# Side-chain swaps in a minibinder against a glyoxalase-family protein

The target was a glyoxalase/fosfomycin resistance/dioxygenase domain-containing protein from Bacillales.

Target sequence: MNFIPYLQLNGTAREAIRFYEKVFGAENLGVLTFGDMPASPESPFPEDAKDLVAHGAIRVGGSMIMLSDTFPGQPAQEGNKVIICITFDDADKAHQVFEALQDGGQVEMPISDTGFSPAFGVIKDKFGVTFQFYTEGVQG

Starting binder: SKKKKIKKLKKKLKKLIKKLKKEYKFPEYSEVIKSKDYQEFVIALGQFLINAEDEESNELYIDRLLSIAERNPTIKDMYKGFIDEAEKEFQ

Here is the predicted structure of the unmutated complex.
Amino acid sequence: MNFIPYLQLNGTAREAIRFYEKVFGAENLGVLTFGDMPASPESPFPEDAKDLVAHGAIRVGGSMIMLSDTFPGQPAQEGNKVIICITFDDADKAHQVFEALQDGGQVEMPISDTGFSPAFGVIKDKFGVTFQFYTEGVQG
Amino acid sequence: SKKKKIKKLKKKLKKLIKKLKKEYKFPEYSEVIKSKDYQEFVIALGQFLINAEDEESNELYIDRLLSIAERNPTIKDMYKGFIDEAEKEFQ
Repeated sequence: MNFIPYLQLNGTAREAIRFYEKVFGAENLGVLTFGDMPASPESPFPEDAKDLVAHGAIRVGGSMIMLSDTFPGQPAQEGNKVIICITFDDADKAHQVFEALQDGGQVEMPISDTGFSPAFGVIKDKFGVTFQFYTEGVQG
Repeated sequence: SKKKKIKKLKKKLKKLIKKLKKEYKFPEYSEVIKSKDYQEFVIALGQFLINAEDEESNELYIDRLLSIAERNPTIKDMYKGFIDEAEKEFQ
């Protein structure tokens, strides 16, 4: 039994996958869009729906994240009960990733050396996904 | 082995999707393609094709696909070659 985050995005899943490839060095495991599927002239997918991601997945280290897009008119809503914690063993790497993730995002807690982590911070990225940065170890 | 059978099913499914896309002209399927059942089926297809390589996860995705096809005969007919083989191998 495994827990895997499944991101429901409002038409931006393809962009999010590309962004996470850059920022996290994520491995793109594959993407299936509705445009990759059969359609008919009588019932084509709308042109704006064919690039929507029906399912995609990335791998970051030993973890997987799944992604899909909602259809127009069925937007996912942002909540605040779930965030994704990213762990690091290198504070310089944590700062580097935190800085890159800020593009179009909102810093909720600036990354800094705390009593419990050499680099800890919280950020909501441009897709509305909140990440907590936690670097293991204690400053000596 | 089940791992080899699953790999065969994925290859067959990929070929079927390509064939269906090329041959096009599905007036008999036009309503099902718009349905929630088909959206659910496409998502499960993506999970099966892209996700976990372990046998248990792949069997769960196959079971989901078969369940949707059982309740939607048009989907079962549209993907018959894949559905029939999956039923035979994972009955």

Every structure and outcome here was computed, and none was measured in a laboratory.

## I43R

Binder Ile43, on helix 3, only grazed target Tyr6, Ala54 and His55. The I43R variant was predicted to bind far more tightly than the start, and the swap was kept. Arginine lay against target Phe34 and Ala54 and hydrogen-bonded to the backbone of Ala54 and Asp69. Its long side chain probably reached carbonyls to which isoleucine had nothing to donate.

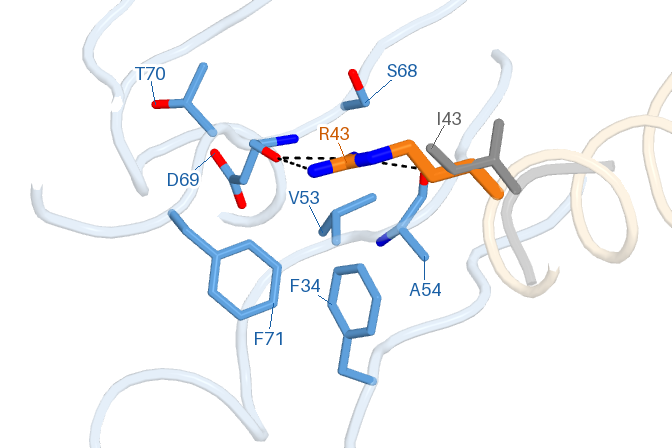
I43R near target Phe34, Ala54 and Asp69, with the old side chain gray, the new one orange and target residues blue. These views use one predicted model apiece and draw its polar contacts as dashes; only those that persist from model to model count as bonds in the text.

## I17E, S30H and N51Q

In the binder, Ile17 on helix 1 rested on target Met37, Ser30 on helix 2 skimmed target Ser40 and Ser43, and loop residue Asn51 hydrogen-bonded to target His55. The computed effect of swapping all three was strongly unfavorable. The candidate could not be placed reliably on the target. A charge beside the methionine was a plausible cost, but no swap could be singled out.

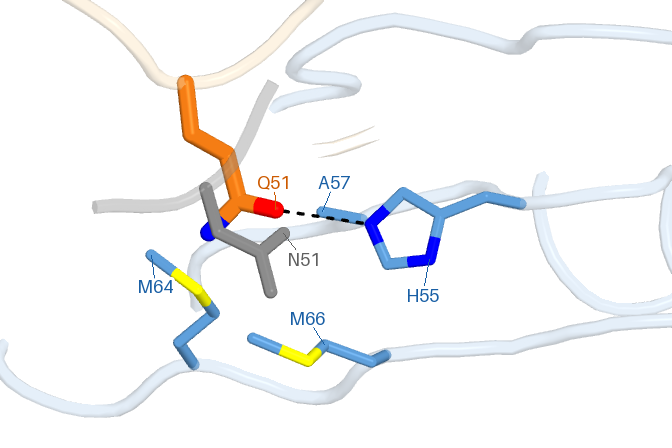
N51Q with target His55, Ala57, Met64 and Met66.

## I33F, L45T and A52P

Binder Ile33 on helix 2 touched target Ala39, Leu45 on helix 3 brushed target Leu32 and Met37, and Ala52 in the following loop had no consistent partner. Together the swaps were modelled as affinity-enhancing, and all were carried forward with I43R.

Phe33 spread across target Pro38, Ala39 and Ser40, Thr45 settled against target Leu32 and Met37, and Pro52 met target Met64. Elsewhere, binder Tyr38 gained a hydrogen bond to the target's Pro38 backbone and binder Tyr79 reached target Met37, while binder Lys34 lost its hydrogen bond to target Ser43 and binder Gln39 left target Phe34. A closer fit along the target's loop probably outweighed those losses, though the credit belonged to the set.

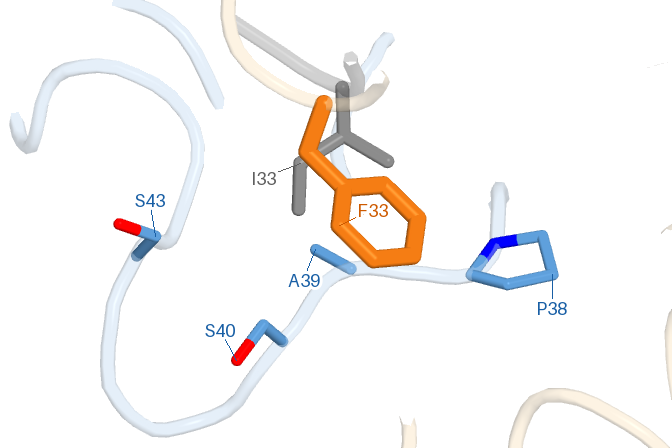
I33F with target Pro38, Ala39, Ser40 and Ser43.

## Q39K, T45L and E55D

On binder helix 3, Gln39 leaned on target Phe71, and Thr45 on target Leu32 and Met37; Glu55 on helix 4 made no lasting contact. With these swaps, the binder was expected to attach less firmly than the best design so far. Lys39 added target Phe34 and Asp55 stayed uninvolved, but Leu45 lost target Leu32, and binder Tyr38 lost its hydrogen bond. This hinted that the smaller threonine fitted better at position 45.

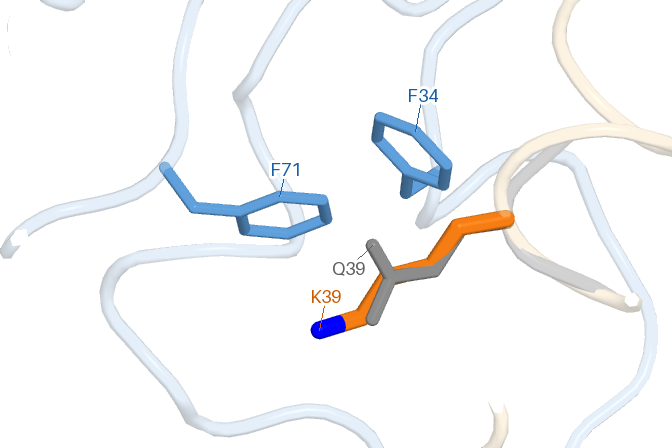
Q39K with target Phe34 and Phe71.

## V42P

Binder Val42, within helix 3, sat against target Phe34 and Met37. The V42P variant was predicted to bind far less tightly. No dependable arrangement of the complex emerged. Proline lacks a backbone amide hydrogen and probably distorted the helix that carried much of the interface.

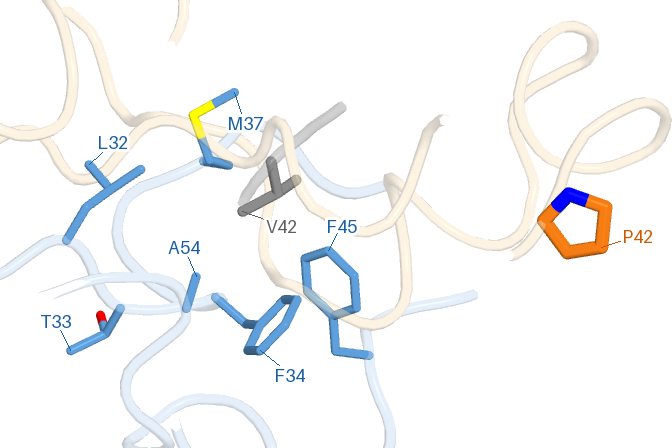
V42P, overlaid on the earlier design's pose, with target Leu32, Phe34 and Met37.

## I50M

Binder Ile50, at the end of helix 3, covered target strand residues Leu29, Gly30, Val31, Leu32 and His55. The computed verdict on I50M was unfavorable. Methionine kept target Gly30, Val31 and His55 but gave up Leu29 and Leu32. Hydrophobicity alone seemed insufficient, with the branched shape of isoleucine filling this patch better.

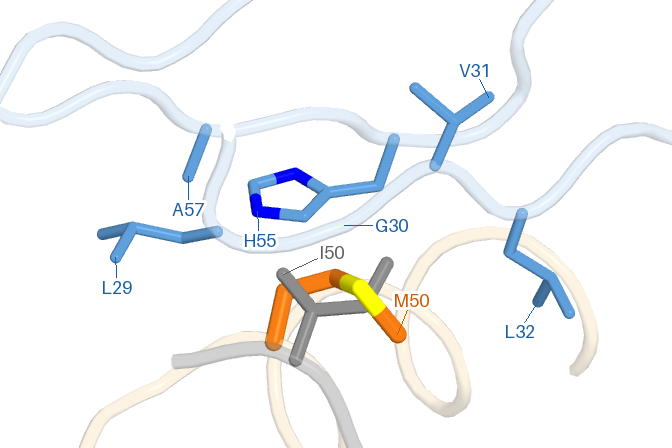
I50M with target Leu29 through Leu32 and His55.

## I17N, F26G and I50V

Binder Ile17 touched target Met37, binder Phe26 in a loop skimmed target Ala39 and Ser40, and binder Ile50 covered the strand patch. The combination was modelled as affinity-reducing. Asn17 touched target Met37 and Pro38, Gly26 had no stable contact, and binder Tyr79 left target Met37. Val50 picked up target Gly56 but, like methionine, lost Leu29 and Leu32, which may explain part of the decline.

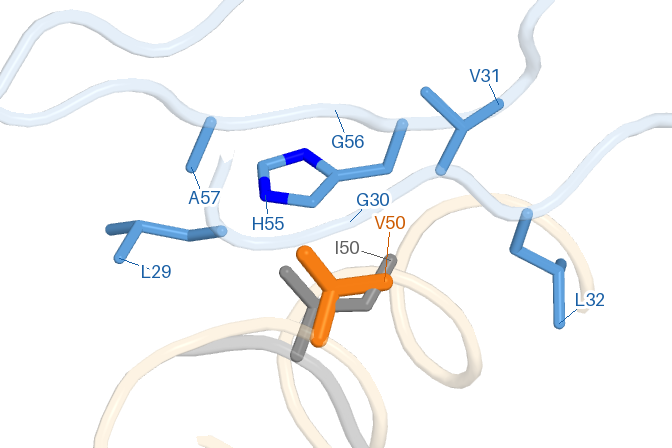
I50V with target Leu29 through Leu32, His55 and Gly56.

## I17W, F26S and R43Y

Binder Ile17 lay on target Met37, binder Phe26 grazed the target's loop, and binder Arg43 bonded to the backbone of target Ala54 and Asp69. Carrying these swaps, the binder was expected to hold far less firmly.

Tyr43 kept the packing and the bond to target Asp69 but lost the bond to Ala54. Ser26 had no regular partner, and binder Thr45 and Tyr79 lost target Leu32 and Met37, respectively. Trp17 spread over target Leu32 and Asp36 through Pro38, bonding to the Asp36 backbone, and binder Tyr24, Ser30 and Gln39 also gained contacts. These additions apparently did not compensate, and the contacts alone did not explain so large a drop.

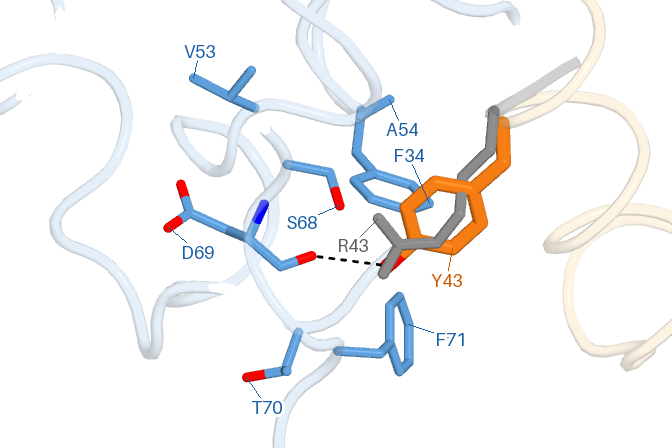
R43Y with target Phe34, Ala54 and Asp69.

## Y24L, R43I and T45L

Binder loop residue Tyr24 just reached target Pro41. The other swaps restored starting residues in place of Arg43, with its bonds to the target backbone, and Thr45, which touched target Leu32 and Met37. This candidate was predicted to bind less tightly than the best design so far. Leu24 remained marginal, Ile43 packed without hydrogen bonds, Leu45 again lost target Leu32, and binder Tyr38 left target Phe45. Losing the arginine's bonds probably contributed.

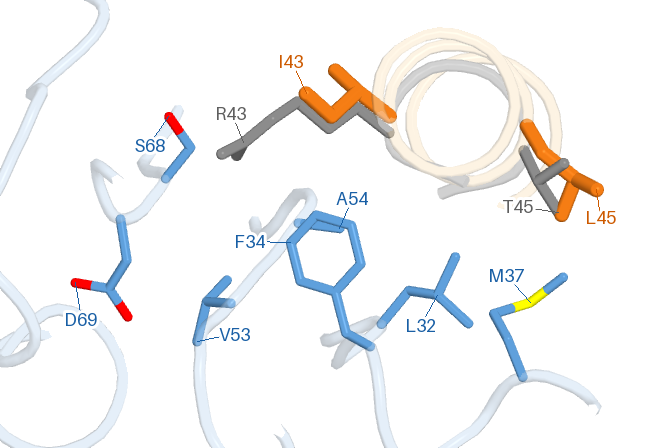
R43I and T45L with target Leu32, Phe34, Met37, Ala54 and Asp69.

## S30N

Binder Ser30, on helix 2, made only glancing contact with target Ser43. The computed effect of S30N was about neutral, and serine stayed. Asparagine touched target Ser40 just as lightly, suggesting that neither side chain contributed much at this edge.

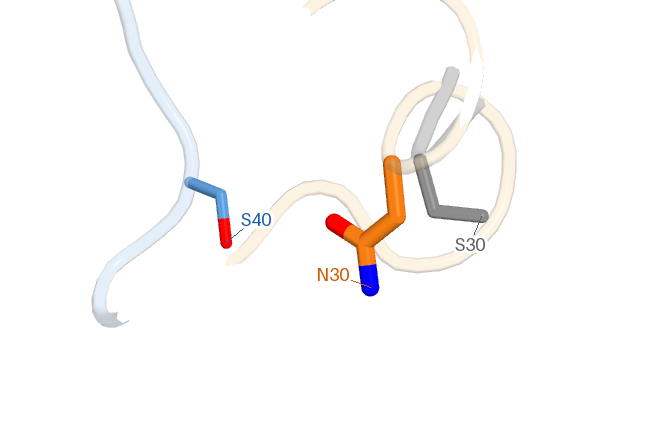
S30N with target Ser40.

## Q39Y, G46Y and Y79I

On binder helix 3, Gln39 touched target Phe71 and Gly46 lay just within reach of target Leu32 and His55; Tyr79 on helix 5 touched target Met37. The set was modelled as sharply affinity-reducing. Its placement was too uncertain to read contacts from. A tyrosine ring may have found no room where glycine had been, although the other swaps could also have mattered.

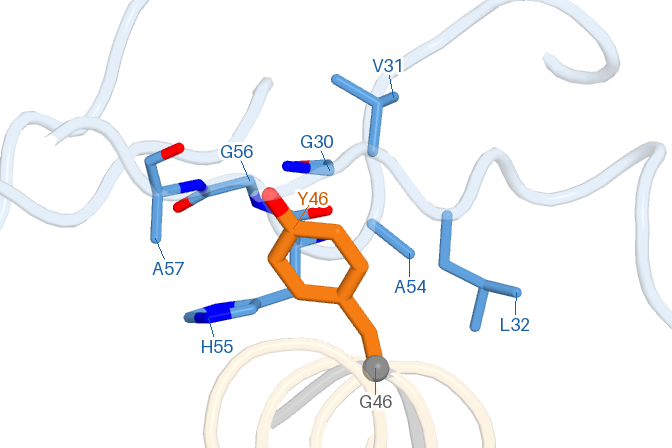
G46Y, overlaid on the earlier design's pose, with target Leu32, Ala54 and His55.

## Q47E

Binder Gln47, on helix 3, rested against target His55. With Q47E, the binder was expected to attach about as firmly, and the swap was not kept. Glutamate held the same contact, probably because it nearly matches glutamine in shape; the charge brought no evident benefit.

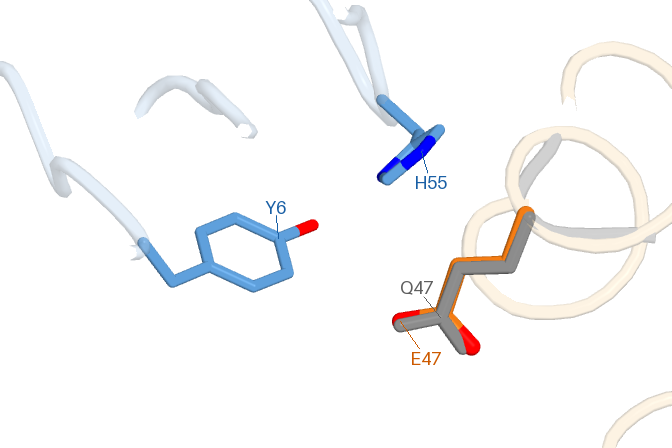
Q47E with target Tyr6 and His55.

## F33H

Binder Phe33 lay across target Pro38, Ala39 and Ser40. The F33H variant was predicted to bind far less tightly. Histidine hydrogen-bonded to the target's Pro38 backbone and packed against target Ala39 and Phe45. The new bond apparently could not replace the fit of a larger, nonpolar ring, and histidine also costs more to strip of water.

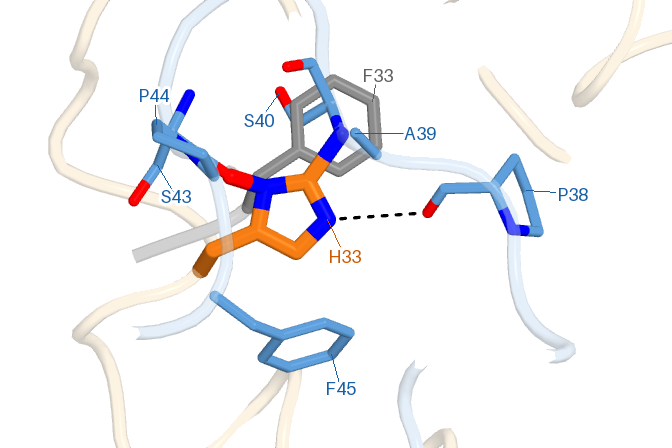
F33H with target Pro38, Ala39, Ser40 and Phe45.

## Q47T

This swap returned to binder Gln47, the neighbor of target His55. The computed verdict on Q47T was strongly unfavorable. No trustworthy bound structure resulted. Since glutamate had been tolerated, threonine may have been too short to reach the histidine, or its branching may have suited this turn of the helix poorly.

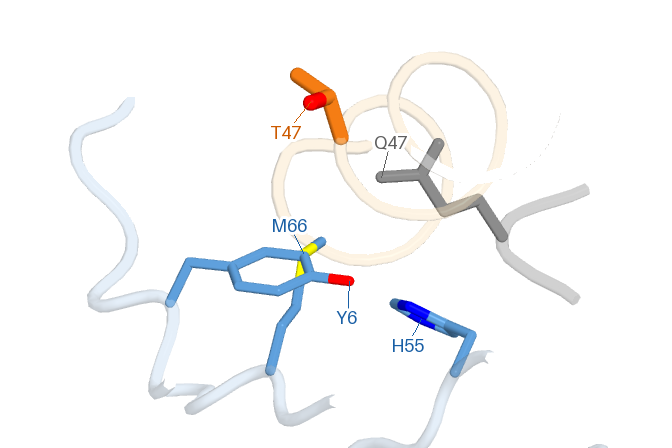
Q47T, overlaid on the earlier design's pose, with target Tyr6, His55 and Met66.

## G46R

Binder Gly46 made only faint contact with target Leu32 and His55. G46R was modelled as a strongly affinity-reducing change. As with the candidate containing Tyr46, the binder found no convincing position. The likeliest reading was that glycine let helix 3 approach the target's strands, and bulk obstructed that approach.

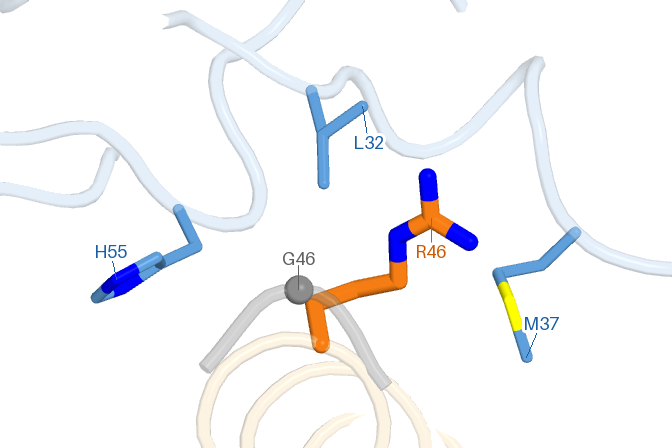
G46R with target Leu32, Met37 and His55.

## S30E, F33W and Y38A

Binder Ser30 brushed target Ser43, and binder Phe33 covered target Pro38 through Ser40. Binder Tyr38, on helix 3, bonded to the target's Pro38 backbone and touched its Phe45. With all three swapped, the binder was expected to attach far less firmly. Glu30 had no persistent contact, Ala38 only skimmed target Ser43, and Trp33 moved to target Pro46 and Phe71, while binder Tyr24 gained target Ala39. Replacing both aromatic residues probably undid the original grip on the loop.

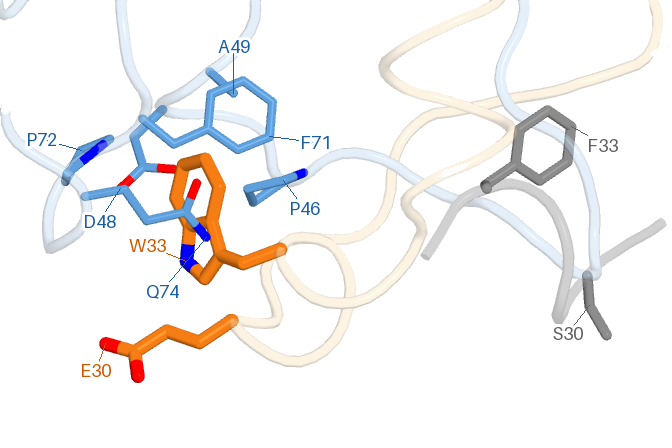
F33W and S30E, with the old binder overlaid on the new pose, near target Pro46, Phe71 and Pro72.

## What the target wants from a binder

The best design overall carried I33F, I43R, L45T and A52P. It had a confidently modelled interface and was predicted to bind far better than the start.

Final binder: SKKKKIKKLKKKLKKLIKKLKKEYKFPEYSEVFKSKDYQEFVRATGQFLINPEDEESNELYIDRLLSIAERNPTIKDMYKGFIDEAEKEFQ

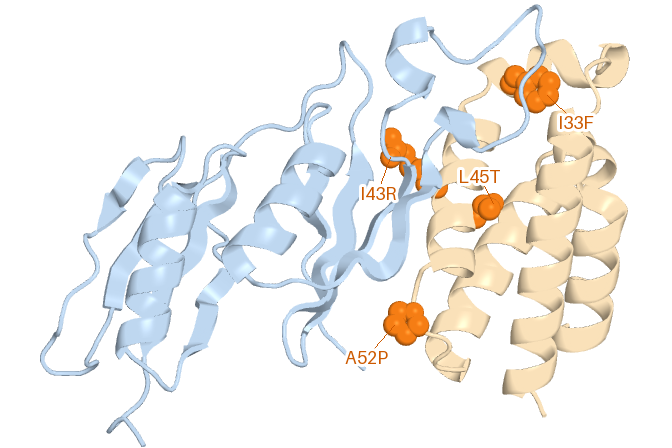
The final complex, with the target pale blue, the binder pale orange and side chains that differ from the start as orange spheres.

Along binder helix 3, the predictions favored arginine at position 43, bonding to the backbone of target Ala54 and Asp69; this was the only gain traced to a single swap. They also favored isoleucine at 50 over the target's strands, valine at 42, glycine at 46, and glutamine or glutamate at 47 beside target His55. Binder Thr45, Asn51 and Pro52 completed this face, although they were only changed in combinations.

Against the target's loop from Met37 to Phe45, the predictions favored phenylalanine at binder position 33, alongside the hydrogen-bonding Tyr38. Binder Ile17, Leu20, Lys21, Met78 and Tyr79 surrounded target Met37 and Pro38, with the lysine also bonding to the target's Gly35 backbone.

The clearest things to avoid in the binder were proline at 42, bulk at 46, threonine at 47 and histidine at 33, with a smaller predicted penalty for methionine at 50. An added contact or hydrogen bond did not by itself make a better design.